Designing a minibinder against acetoacetate decarboxylase

The target is an acetoacetate decarboxylase from Herpetosiphonaceae, possibly a single domain of it. The site combines largely hydrophobic strand residues with loops bearing prolines, a tyrosine and basic side chains.

Target sequence: MSALYDSAVEADRIAATTAYPPAPWVMQGTWVWCVHPVKRNAVADLLPAPLKPLWLPTGRTLAFSLVGQYGTGSTLHYGEAACGLILKFGPRPAIWIHGLVVDLDQSVAGGRNIWHLPKELARISWTNPNRDRISADQHGRLLLSFEGIPKRINGFNAGMNFDVLVVHQEELYRIPARFAGTVGITRKIRPFFPASGAWAKFGVSGYSISGLGHGRGDFGELIKV

Starting binder, 63 residues: MDEEEELELRLMLRILAYLLYLPPPPNNKDGSSIRTFKFSLDDDENVEIIIDYKNKVAYIYVS

All structures and binding outcomes here are computational estimates, and none has been measured. Each trial alters the parent, the best design so far. Substituted positions belong to the binder, and the residues they contact belong to the target.

Trial 1. Phe39Leu changes a residue in the binder's first strand that rests against Phe156 and Ile185. The variant is predicted to be a large step back from the parent. Leucine keeps Ile185 but loses Phe156, suggesting that an aromatic ring is needed to span the two.

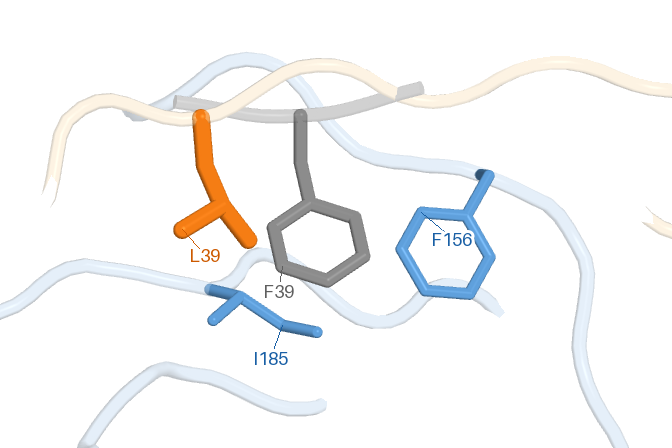
Phe39Leu beside target Phe156 and Ile185, with the old side chain gray, the new one orange and target residues blue. The close-ups each come from a single predicted structure, whose polar contacts are dashed; a bond that most other predictions lack is treated as absent in the text.

Trial 2. Glu5Trp replaces an acid on the binder's first helix that lies against Tyr207. The computed consequence is greatly weakened binding. Tryptophan still meets Tyr207, but binder Met1 loses that tyrosine and other helix contacts shift. Added bulk or lost charge may unsettle this end of the helix.

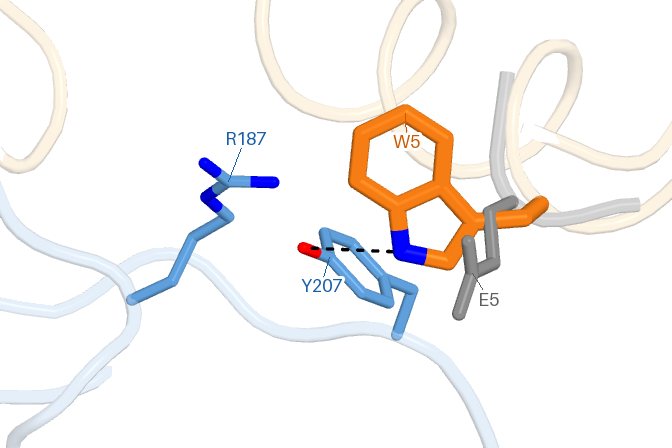
Glu5Trp near target Arg187 and Tyr207, with the old binder laid onto the new pose.

Trial 3. Met12Val alters a helix residue that reaches Val35, Leu62, Tyr207 and Ile209. Benchmarked against the parent, the variant ranks far lower for predicted binding. Valine retains only Leu62 and Tyr207. It is probably too short to fill this hydrophobic patch, and its β-branching is less suited to a helix.

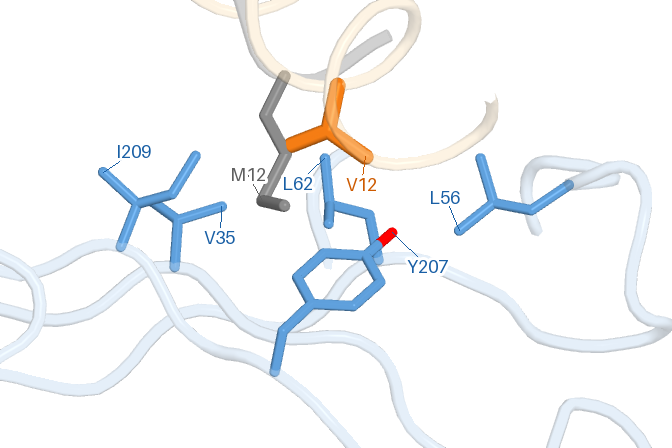
Met12Val with target Val35, Leu56, Leu62, Tyr207 and Ile209.

Trial 4. Met12Phe replaces the same methionine, with its contacts to Val35, Leu62, Tyr207 and Ile209. This substitution is expected to strengthen the complex, and the variant becomes the parent. The ring keeps Val35 and Ile209 and trades the others for Trp33 and Ile185, apparently fitting the nonpolar strand surface better. Elsewhere, binder Glu5 gains a salt bridge to Arg187, and binder Asp2 a hydrogen bond to Tyr207.

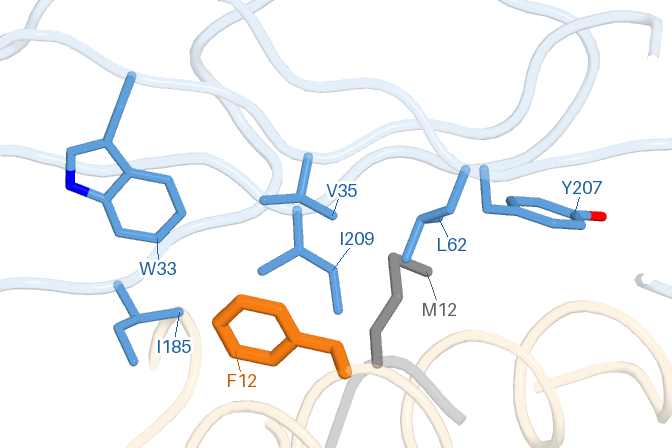
Met12Phe among target Trp33, Val35, Leu62, Ile185, Tyr207 and Ile209.

Trial 5. Pro23Ser changes a loop residue just past the helix, lying against Gly159, Met160 and Asn161. The modelled outcome is a large loss of binding. Serine stays against Gly159 and Met160 and hydrogen-bonds to the Asn161 backbone, yet the distant links from binder Asp2 to Tyr207 and Glu5 to Arg187 disappear. Proline's rigidity may help hold the whole binder in position.

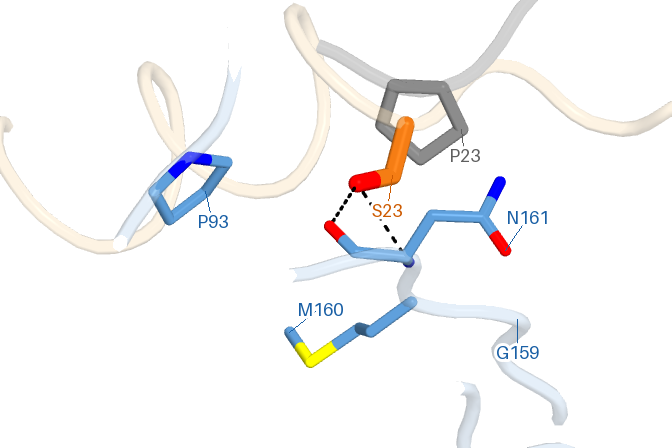
Pro23Ser beside target Gly159, Met160 and Asn161, with the old binder laid onto the new pose.

Trial 6. Glu8Phe replaces a helix residue that touches Pro37 and Tyr207, hydrogen-bonds to the latter's backbone and forms a salt bridge with Arg60. Under this substitution, predicted binding is better, and Phe8 is carried forward. The ring settles among Val35, His36, Pro37, Leu62, Tyr207, Ser208 and Ile209. Covering this largely nonpolar surface seems to outweigh the lost polar bonds, including a salt bridge from binder Glu4 to Arg60.

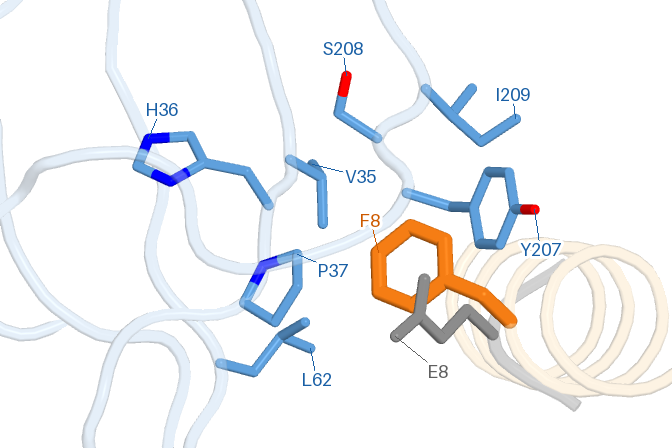
Glu8Phe with target Val35, His36, Pro37, Leu62, Tyr207, Ser208 and Ile209.

Trial 7. Glu5Ala+Phe12His+Phe37Met changes the acid contacting Arg187 and Tyr207, the ring on Trp33, Val35, Ile185 and Ile209, and a strand residue on Phe156 and Ala158. The prediction is a steep regression from the parent. Ala5 loses the salt bridge and Met37 loses Ala158. His12 hydrogen-bonds to the Val35 and Ile209 backbones but leaves Trp33 and Ile185. A polar ring may suit this patch poorly, though no single substitution can be blamed.

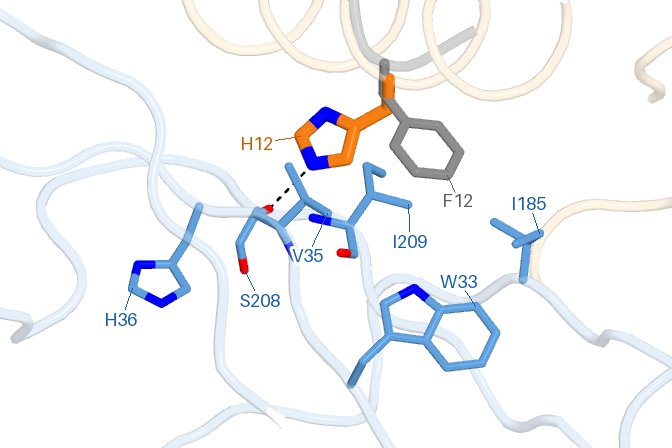
Phe12His with target Trp33, Val35, His36, Ile185, Ser208 and Ile209.

Trial 8. Phe8Asn+Asp42Tyr+Glu45Asp alters the ring between Val35 and Tyr207, a loop acid hydrogen-bonded to Thr186 and the Arg187 backbone, and a second-strand acid paired with Arg187. The predicted consequence is severely weakened binding. The variant cannot be placed on the target with confidence, so its contacts are unknown. Losing Phe8's packing is a plausible cause, but the other changes may contribute.

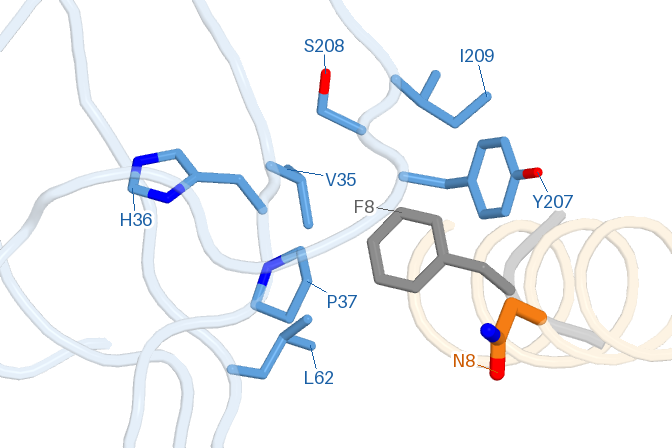
Phe8Asn near target Val35, Pro37, Leu62, Tyr207 and Ile209, with the variant laid onto the earlier design's pose.

Trial 9. Glu5Val+Phe12Trp+Asp44Pro replaces two acids that pair with Arg187, along with the ring on Trp33, Val35, Ile185 and Ile209. Against the parent, this variant ranks lower for computed binding. Both salt bridges go: Val5 keeps only Tyr207, which Pro44 merely grazes. Trp12 loses Trp33 despite its greater size. Lost charge pairing, a poorer ring fit or proline in a strand could each be responsible.

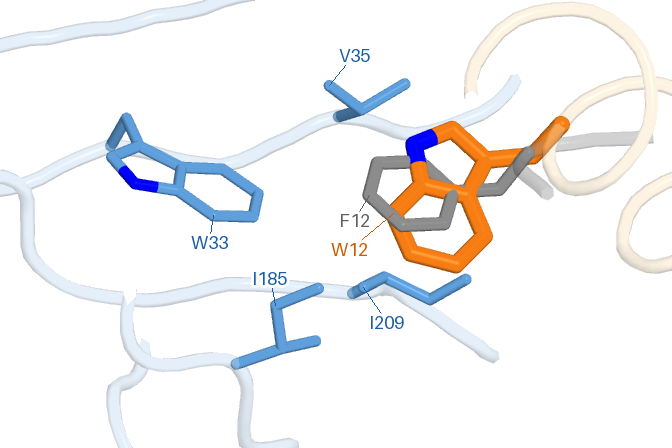
Phe12Trp with target Trp33, Val35, Ile185 and Ile209.

Trial 10. Tyr18Trp+Leu22Met+Leu41Ile changes helix residue 18 on Arg92 and Pro93, helix residue 22 on Arg92 and Asn161, and strand residue 41 on Ile185, Thr186 and Arg187. Together they are expected to strengthen the complex, and all three enter the parent. Trp18 adds packing on Pro91 and a hydrogen bond to its backbone. Met22 and binder Leu19 both gain Pro93, while Ile41 gives up Arg187. Fuller coverage of the proline-rich loop may explain the gain, but the credit cannot be divided.

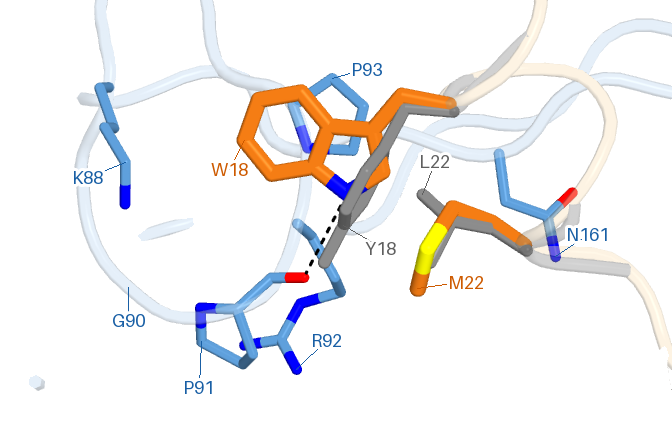
Tyr18Trp and Leu22Met beside target Pro91, Arg92, Pro93 and Asn161.

Trial 11. Leu11Tyr alters a helix residue touching Leu56 and Leu62. The predicted outcome is no real change in binding, and the parent keeps leucine. Tyrosine holds Leu56 but loses Leu62, while binder Trp18 picks up Lys88. The position seems to tolerate a larger side chain without profiting from it.

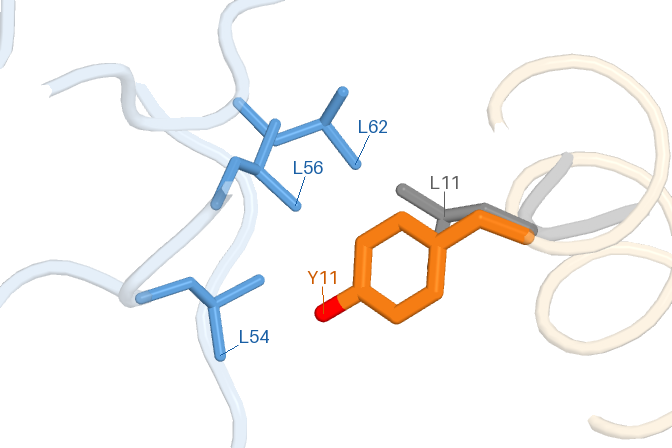
Leu11Tyr near target Leu54, Leu56 and Leu62.

Trial 12. Glu5Asp shortens the acid that pairs with Arg187 and lies on Tyr207. Under this substitution, modelled binding is essentially unaffected, and Glu5 stays. Aspartate preserves both interactions, so the exact length of the acid appears unimportant.

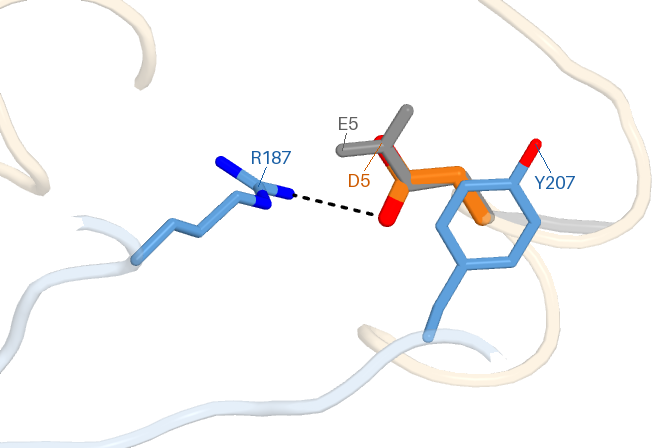
Glu5Asp with target Arg187 and Tyr207.

Trial 13. Trp18Ile+Leu20Tyr+Met22Glu changes three helix residues, respectively on Pro91 through Pro93, on Met160, and on Arg92, Pro93 and Asn161. The variant is computed to be a major regression from the parent. Ile18 loses Pro91, although its backbone hydrogen-bonds to Arg92. Tyr20 moves to Ala158, Glu22 finds no stable partner, and binder Pro23 loses its contacts with Gly159 through Asn161. The substitutions probably loosen this end of the helix, with their separate shares unknown.

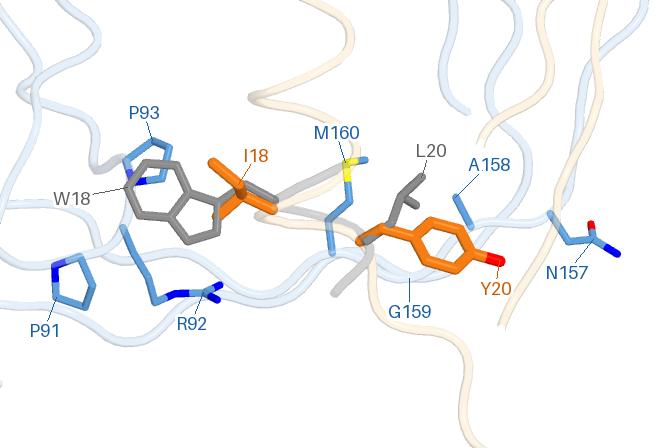
Trp18Ile and Leu20Tyr with target Pro91, Arg92, Pro93, Ala158 and Met160.

Trial 14. Met1Gln+Leu20Met+Glu45Asp alters a terminal residue that only brushes Arg187, the leucine on Met160, and a strand acid paired with Arg187. The expected consequence is weakened binding. Gln1 makes no lasting contact, Asp45 keeps the salt bridge, and Met20 adds Ala158. Binder Met22, however, shifts from Arg92 and Pro93 toward Gly159 and Met160, and binder Pro23 loses Gly159. This rearrangement may be the cost, though it cannot be traced to one substitution.

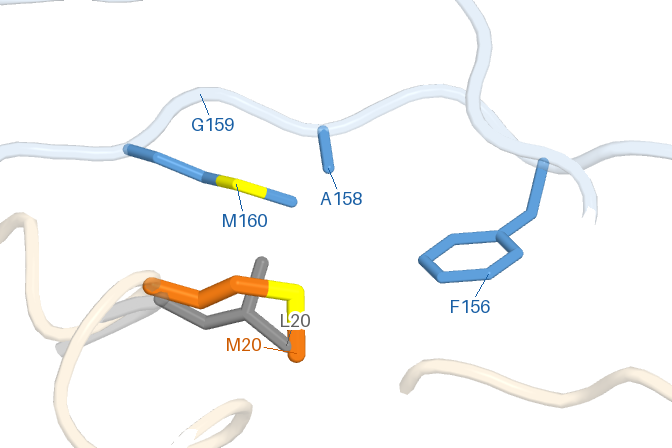
Leu20Met near target Phe156, Ala158, Gly159 and Met160.

Trial 15. Leu19Ile changes a helix residue contacting Pro93, Met160 and Phe162. The variant ranks about level with the parent for predicted binding, so leucine is retained. Isoleucine loses Phe162 but keeps the others, which seems to be enough.

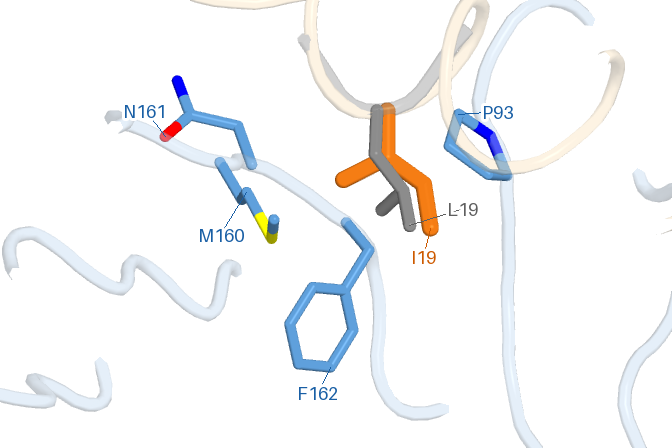
Leu19Ile with target Pro93, Met160, Asn161 and Phe162.

The best design comes from trial 10 and carries Glu8Phe+Met12Phe+Tyr18Trp+Leu22Met+Leu41Ile. It is predicted to bind far better than the starting design, with a confidently modelled interface.

Final binder: MDEEEELFLRLFLRILAWLLYMPPPPNNKDGSSIRTFKFSIDDDENVEIIIDYKNKVAYIYVS

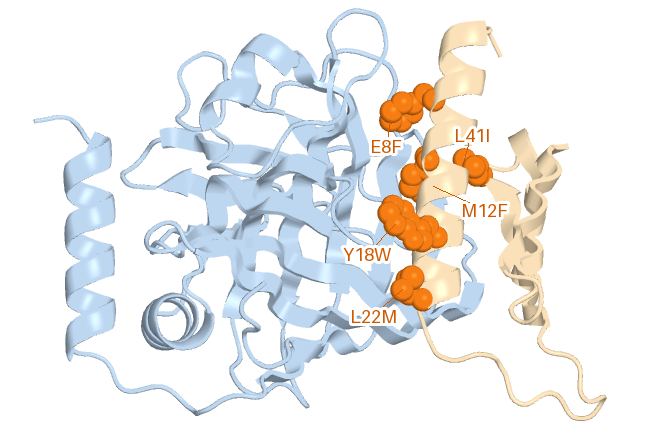
The final complex, with the target pale blue, the binder pale orange and side chains that differ from the start as orange spheres.

The predictions favor phenylalanine at binder positions 8 and 12, covering the target's hydrophobic surface around Val35 and Ile209, and at 39, spanning Phe156 and Ile185. They favor proline at binder position 23, against target Gly159 through Asn161, and an acid of either length at 5, near Arg187 and Tyr207. Binder Trp18 and Met22 on the Pro91 to Pro93 loop, with Ile41 on Ile185 and Thr186, are supported only as a set. Positions 11 and 19 tolerate the similar or larger hydrophobic residues tried.

On the binder, the predictions argue against smaller aliphatic residues at 12 or 39, tryptophan at 5 and serine at 23. More tentatively, since these changes came in combinations, they discourage polar residues at 8, 12 or 22, tryptophan at 12, replacing Leu20 and removing the acids that face the target's Arg187.